The surface covered by this nanobody was a largely polar patch of strands and loops on a fimbrial-type adhesion domain-containing protein from Enterobacterales. No binder described here was made or assayed; structures and outcomes alike were computed.

Target sequence: MRQNGRRYWRYGLLSLMLGGATVQADVPVTVKATIVIPACNVTSESGESRLEVPFGAVNLQDVGSAKAEKSVRINVSCSGGAPVGKSLKMYLSPTAYGVMNTMGANVLGTSQSGVGIALSRNNMAFTIGQWLPIQAGMFTLTGRVVIQDGMGEEGGAFSATASLFASYI

Starting nanobody: EVQLVESGGGVVQPGGSLRLSCVASRIIFSRSIFAWYRQTPGNQRDWLATIFIDGNTAYADSVKGRFTVSRDNAKNTVYLQMNSLRPEDTALYYCRDNNSDYWGQGTLVTVSS

Here is the predicted structure of the unmutated complex.
Amino acid sequence: MRQNGRRYWRYGLLSLMLGGATVQADVPVTVKATIVIPACNVTSESGESRLEVPFGAVNLQDVGSAKAEKSVRINVSCSGGAPVGKSLKMYLSPTAYGVMNTMGANVLGTSQSGVGIALSRNNMAFTIGQWLPIQAGMFTLTGRVVIQDGMGEEGGAFSATASLFASYI
Amino acid sequence: EVQLVESGGGVVQPGGSLRLSCVASRIIFSRSIFAWYRQTPGNQRDWLATIFIDGNTAYADSVKGRFTVSRDNAKNTVYLQMNSLRPEDTALYYCRDNNSDYWGQGTLVTVSS
């Protein structure tokens, strides 16, 4: 048994000493590609994806005026360049109370019938439910409390929710 | 899971400079938004600066023009360059990954004469 182990070891060494030429093998060329879909983030200045905007107490006399406004800074950033033939667009979708169309296409509905939030960006009405062209970076979204004539005079709490999306389309 | 390690804190005189570093691991760094915060005892953390995935930045008014946030995706590192330091900048400084809501352990900055 012991001689067999040493014979195999010595035979192995002699094979290395008699060594062959190494045979070169062709390396296959592999083409790899990854299809990358640009991802866009819509966040606050601090990078948060959920944003609460408290209006606090709003006097009924101030409704429809700049005194009943709140603004939030929104950042849009994307992980790649624009695809060919596409541009960056933004879409605001109501998630609870829809659009208050009686007051305008830029008016977000609230939990209180007859009370809405008129949205604007750069002093321009921000139409809800449409893909609107934007540039990447920081912008200010402003909401103004509005009340349809003959409604909302009793006061009370209200809330609204929406989602904001950015994509190359 | 996500690990964030801040460093570069220390003692510095008013008007001085420091550069903080935050090394991130177990994260897709190039797809993460990072922010710097600071905290004094008994207070909430204050937001200072954000660096977005495209390299754009945002700053709190209290530090704008004095602090600069940057990132090096090759080193998985976020930096905070702090210039013209004041005694009120004395705090524990944190780095945060805002996509996954993880915080670092903090690094102490003391500004005193």

Numbering runs sequentially along each chain, without an antibody scheme. The target offered an acidic loop, Ser44 to Glu48, beside strands bearing Asn41, Asn75, Ser77 and Met138. The starting nanobody served as the reference until a variant surpassed it. Below, mutated residues belong to the binder and their partners to the target.

The first variant changed Asp54 to Thr in CDR2 and Asn98 to Glu in CDR3. Asp54 had rested on Ser77, while Asn98 had hydrogen-bonded to the Ser46 backbone and lain against Gly47. Predicted binding deteriorated sharply. No reliable pose emerged, possibly because the new carboxylate was repelled by the acidic loop.

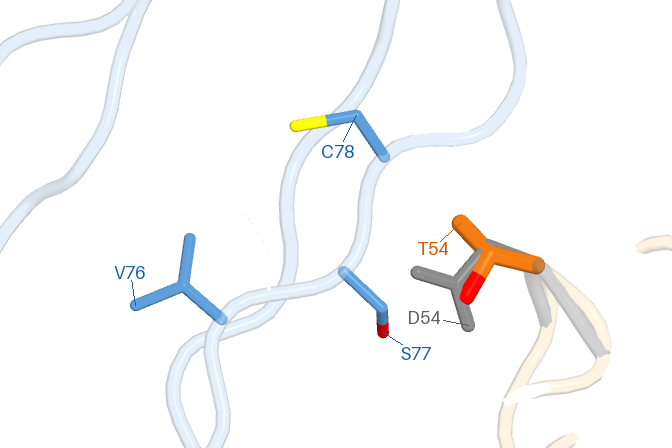
Asp54 to Thr is overlaid on the reference pose, with the old side chain gray, the new one orange, and target Val76, Ser77 and Cys78 blue. The close-ups each come from a single predicted structure, whose polar contacts are dashed; the description keeps to bonds found in a majority of the models.

Phe52 to Val was combined with Asp54 to Tyr, both in CDR2. The phenyl ring had spanned Glu45, Asn75 and Met138, next to the aspartate's contact with Serine 77. The pair was expected to reduce affinity greatly. The binder could not be placed with confidence; valine may have been too short to bridge loop and strands.

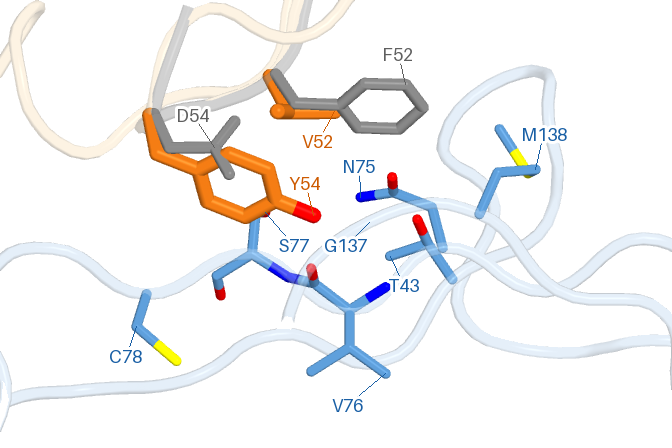
Phe52 to Val and Asp54 to Tyr are overlaid near target Asn75, Ser77 and Met138.

Phe52 to Leu and Asn98 to Gln altered the same ring and the amide bonded to Ser46. This variant was modelled to bind far more weakly than the reference. Its pose was uncertain, suggesting that preserving hydrophobic and amide character was not enough.

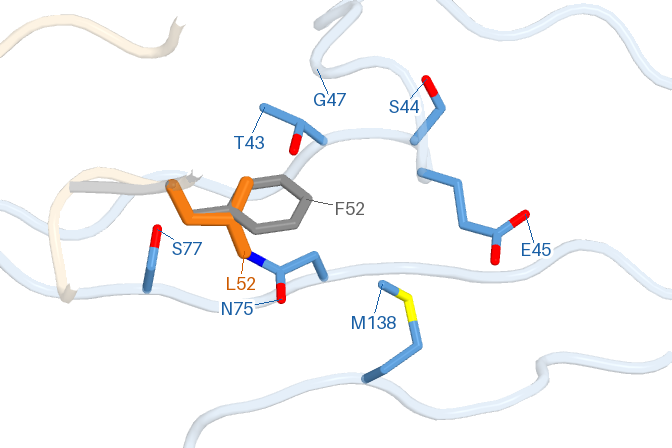
Phe52 to Leu is overlaid near target Glu45, Asn75 and Met138.

In CDR2, Ile53 to Arg replaced a side chain lying along Ser77, Cys78 and Ser79, and Asn56 to Val replaced one that grazed Gly137. Binding was predicted to deteriorate severely. No dependable contacts were available to explain why.

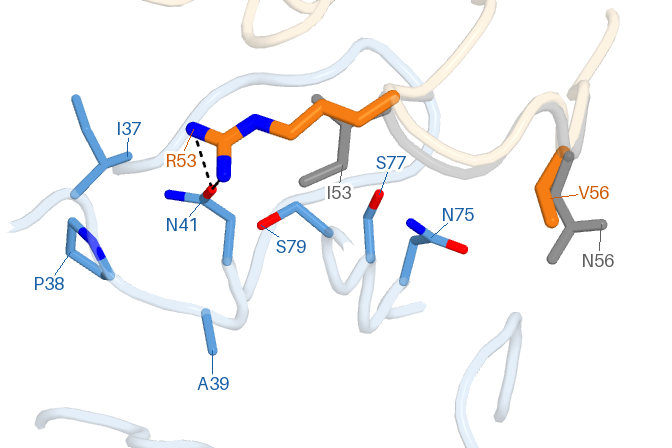
Ile53 to Arg and Asn56 to Val appear with target Asn41, Ser77 and Ser79.

Ala58 to Asp, in CDR2, accompanied Asn98 to Glu. The alanine had touched Glu45, and the asparagine Ser46 and Gly47. Together the mutations cut computed affinity steeply. No clear pose formed, plausibly because two added negative charges faced a loop already carrying Glu45 and Glu48.

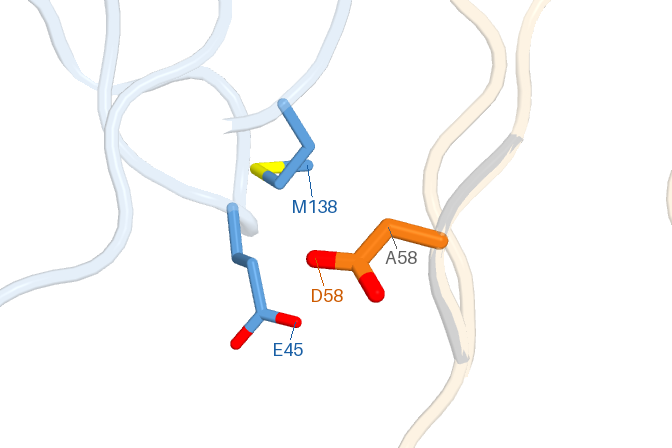
Ala58 to Asp is overlaid near target Glu45 and Met138.

Thr50 to Asn was paired with Phe52 to Gln. Thr50, in CDR2, had touched Ser46 and hydrogen-bonded to the backbone of Glu45, a residue the phenyl ring also met. The variant was predicted to bind much more weakly. Its placement was unresolved, and the two amides may have lacked the shape to fit this loop.

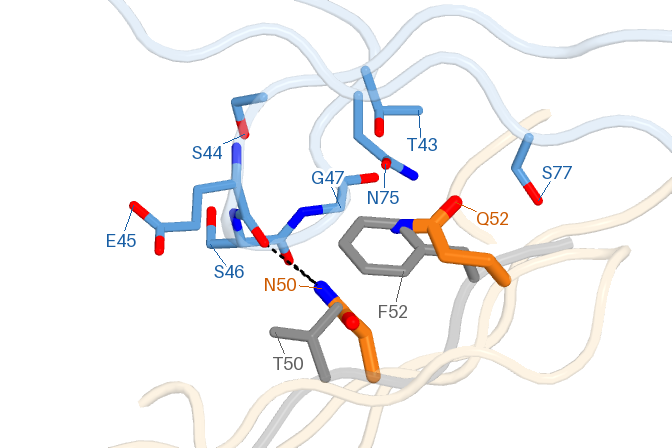
Phe52 to Gln and Thr50 to Asn appear with target Glu45, Ser46 and Asn75.

Phe52 to Arg and Asn98 to Arg replaced the ring against Glu45 and the amide against Ser46. Modelled binding deteriorated greatly. Although the charges complemented the loop, no credible pose appeared, perhaps because attraction could not compensate for lost aromatic packing.

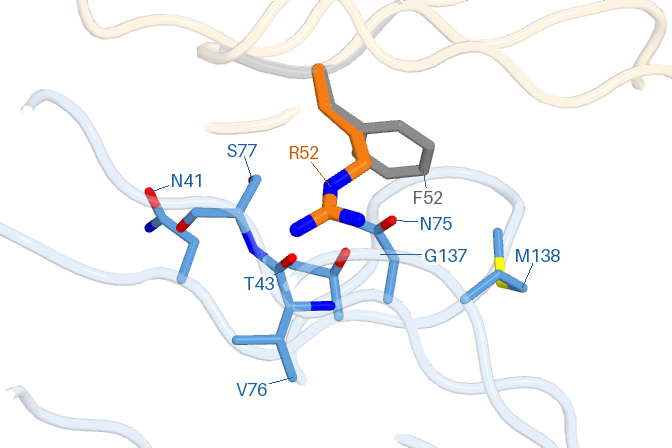
Phe52 to Arg is overlaid near target Asn75, Ser77 and Met138.

Ile33 to Leu in CDR1 came with Arg96 to Gly in CDR3. Ile33 had brushed Asn41, Thr43 and Gly47, while Arg96 had formed a salt bridge with Glu48. Incorporating both was expected to reduce affinity. Leu33 settled against Gly47, but Gly96 made no lasting contact, so the missing salt bridge was the likelier cause.

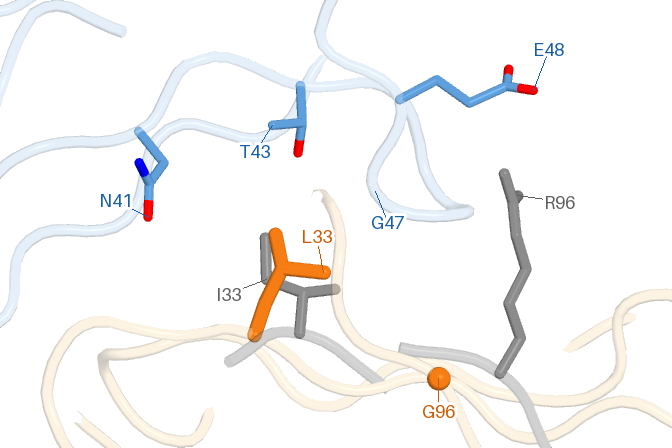
Ile33 to Leu and Arg96 to Gly appear with target Gly47 and Glu48.

Phe52 to Glu and Asp54 to Leu changed the ring over Glu45, Asn75 and Met138 and the acid beside Ser77. This binder was computed to bind far more weakly than the reference. It had no trustworthy pose; glutamate probably sacrificed packing while bringing like charge toward Glu45.

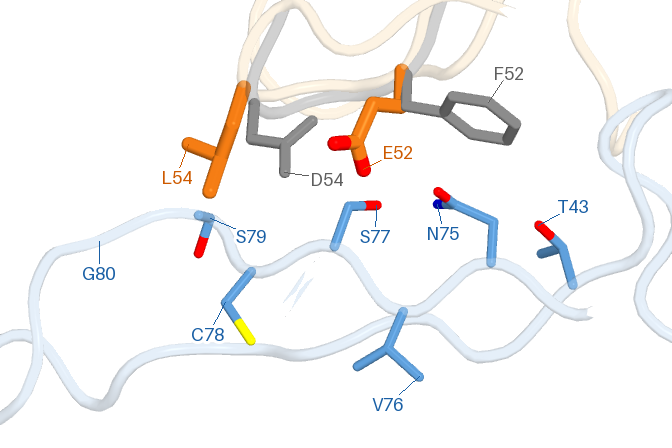
Phe52 to Glu and Asp54 to Leu are overlaid near target Asn75, Ser77 and Cys78.

Thr50 to Leu and Phe52 to Pro altered two residues that had held Glu45. Predicted binding fell drastically. No definite pose was found. Leucine lacked the threonine hydroxyl, and proline may have distorted the CDR2 backbone.

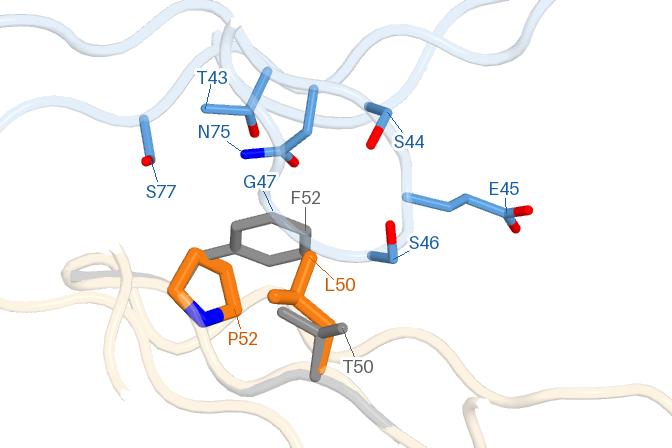
Phe52 to Pro and Thr50 to Leu are overlaid near target Glu45, Ser46 and Asn75.

Phe52 to Asn and Asn98 to Tyr put an amide where the ring had met Asn75, and a ring where the amide had met Ser46. The exchange was expected to lower affinity substantially. The pose was again uncertain, suggesting that an aromatic group in CDR3 could not substitute for one in CDR2.

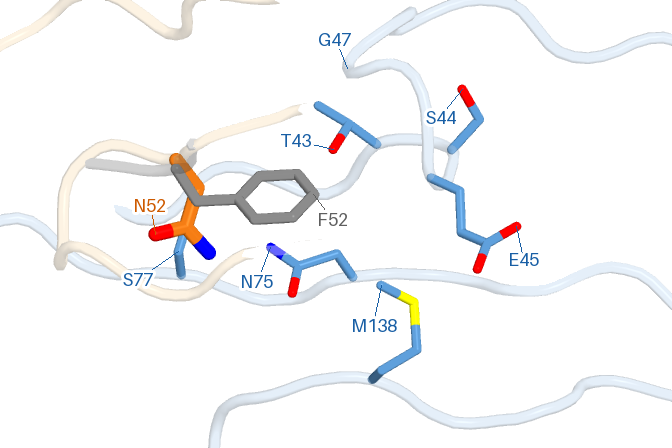
Phe52 to Asn is overlaid near target Glu45, Asn75 and Met138.

Thr50 to Asn and Phe52 to Leu revisited the hydrogen bond and packing at Glu45. This variant was modelled to bind much more weakly. It could not be positioned reliably, and because both mutations had appeared only in pairs, their effects remained inseparable.

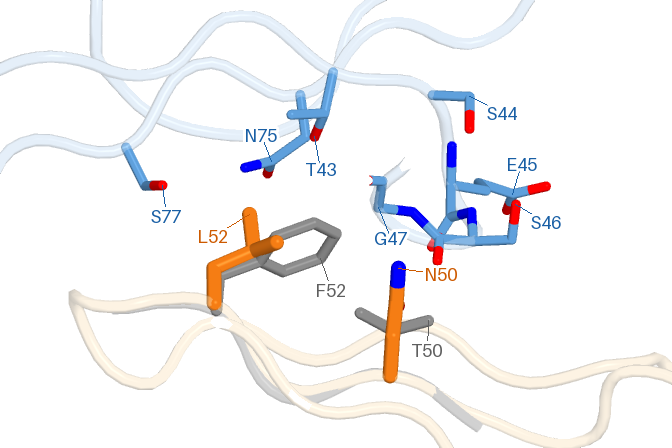
Phe52 to Leu and Thr50 to Asn are overlaid near target Glu45, Ser46 and Asn75.

Thr50 to Gly removed the side chain against Glu45 and Ser46, while Asn56 to Asp charged the position skimming Gly137. Computed binding deteriorated sharply. No convincing pose remained even with the binder's Phe52 intact, possibly reflecting lost threonine contacts or the extra negative charge.

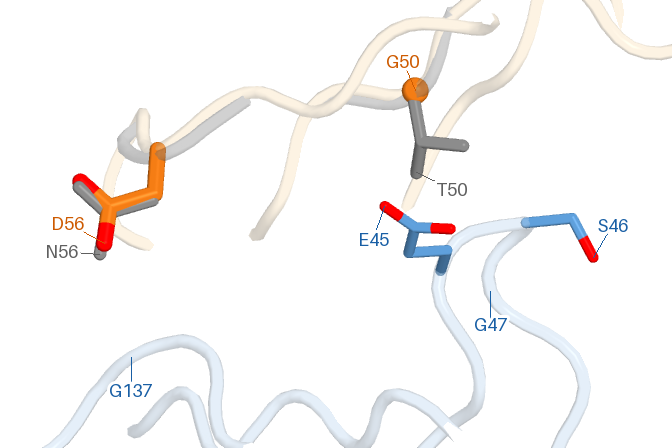
Thr50 to Gly and Asn56 to Asp are overlaid near target Glu45, Ser46 and Gly137.

Ile53 to Gln and Ala58 to Tyr replaced nonpolar contacts with Ser77 through Ser79 and with Glu45, respectively. The pair was predicted to boost affinity, and this variant became the reference. Gln53 hydrogen-bonded to Asn41 and Ser77 while still touching Ser79. Tyr58 lay across Glu45, Asn75 and Met138 and hydrogen-bonded to Asn75. Either could have helped by supplying partners for exposed polar groups.

Elsewhere on the binder, Tyr37 gained a hydrogen bond to target Glu48, and Phe52 traded target Met138 for Gly47. Thr50 lost its bond to the target's Glu45 backbone, and Asp54 drew away from target Ser77.

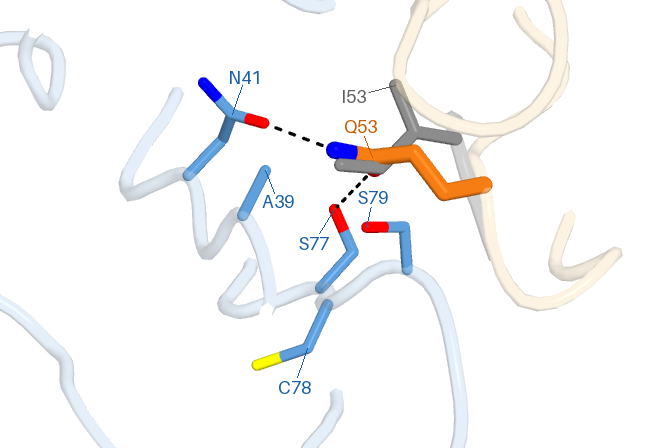
Ile53 to Gln appears with target Asn41, Ser77 and Ser79.

On this reference, Asp54 to Thr changed a residue only lightly touching Ser77 and Cys78, and Tyr58 to Asn replaced the ring across Glu45, Asn75 and Met138. The variant was predicted to bind far more weakly and was set aside. Thr54 met Ser77, and Asn58 touched Glu45 and bonded to its backbone, but no longer reached Asn75 or Met138. The binder's Gln53 also lost its Asn41 bond and Ser79 contact. The new contacts apparently could not repay these losses.

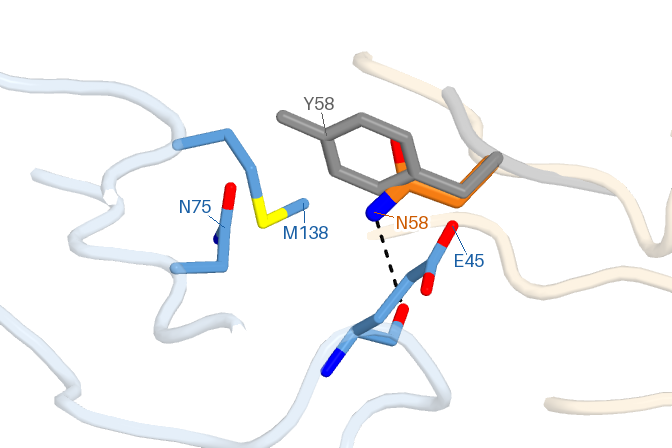
Tyr58 to Asn appears with target Glu45, Asn75 and Met138.

With Gln53 and Tyr58 retained, Asn98 to Arg and Asn99 to Ile were introduced in CDR3. In the reference, Asn98 had bonded to the backbones of Ser46 and Gly47, while Asn99 had grazed Arg7 and Asn41. Predicted binding improved, and both mutations were kept. Arg98 preserved the Ser46 bond and packing against Gly47, and added a salt bridge to Glu48. Ile99 merely brushed Asn41, making the charge pair the likelier contributor, though it was not isolated. The binder's Thr50 switched its hydrogen bond from the backbone of Ser46 to that of Glu45, its Tyr37 released Glu48, and its Phe52 left Gly47.

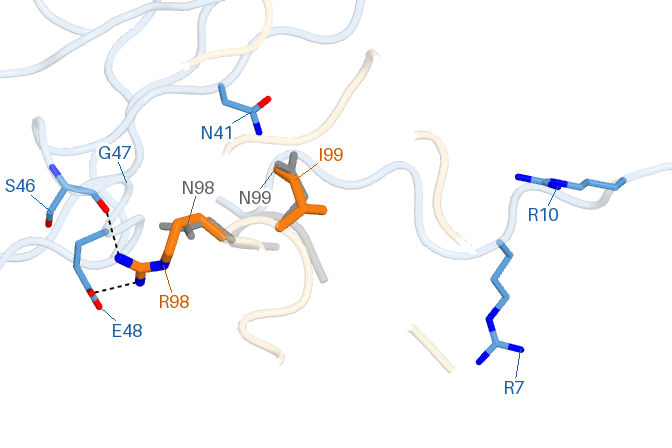
Asn98 to Arg and Asn99 to Ile appear with target Asn41, Ser46, Gly47 and Glu48.

This variant, carrying Gln53, Tyr58, Arg98 and Ile99, was the best overall. Its interface was confidently modelled, and its predicted binding far exceeded that of the starting nanobody.

Final sequence: EVQLVESGGGVVQPGGSLRLSCVASRIIFSRSIFAWYRQTPGNQRDWLATIFQDGNTYYADSVKGRFTVSRDNAKNTVYLQMNSLRPEDTALYYCRDRISDYWGQGTLVTVSS

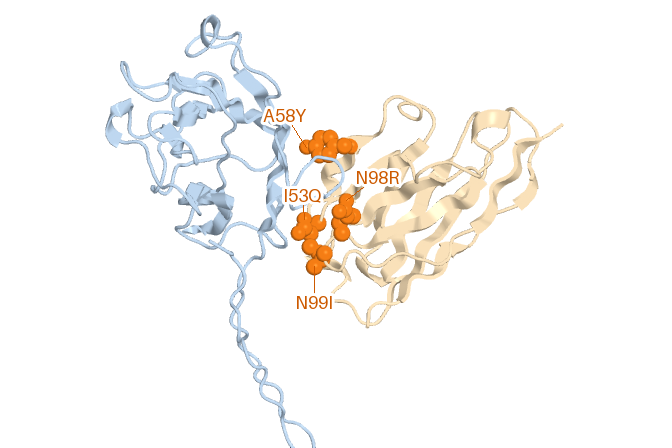
The final complex shows the target in pale blue, the binder in pale orange, and side chains differing from the start as orange spheres.

The predictions favored a binder that laid aromatic rings, Phe52 and Tyr58, over target Glu45 and Asn75, with the tyrosine reaching Met138. Around them belonged polar side chains of suitable length: Thr50 for the target's Glu45 backbone, Gln53 for its Asn41 and Ser77, and Arg98 for its Ser46 backbone and Glu48. The binder's Arg31, Ile33 and framework Trp47 supplied supporting packing.

The predictions disfavored every variant that replaced Phe52 or Thr50, placed an acid at binder position 58 or 98, shortened Tyr58 or removed Arg96. Because all mutations came in pairs, these positional preferences remained inferences. Positive charge alone did not suffice: Arg98 accompanied a predicted gain only where the aromatic contacts were also in place.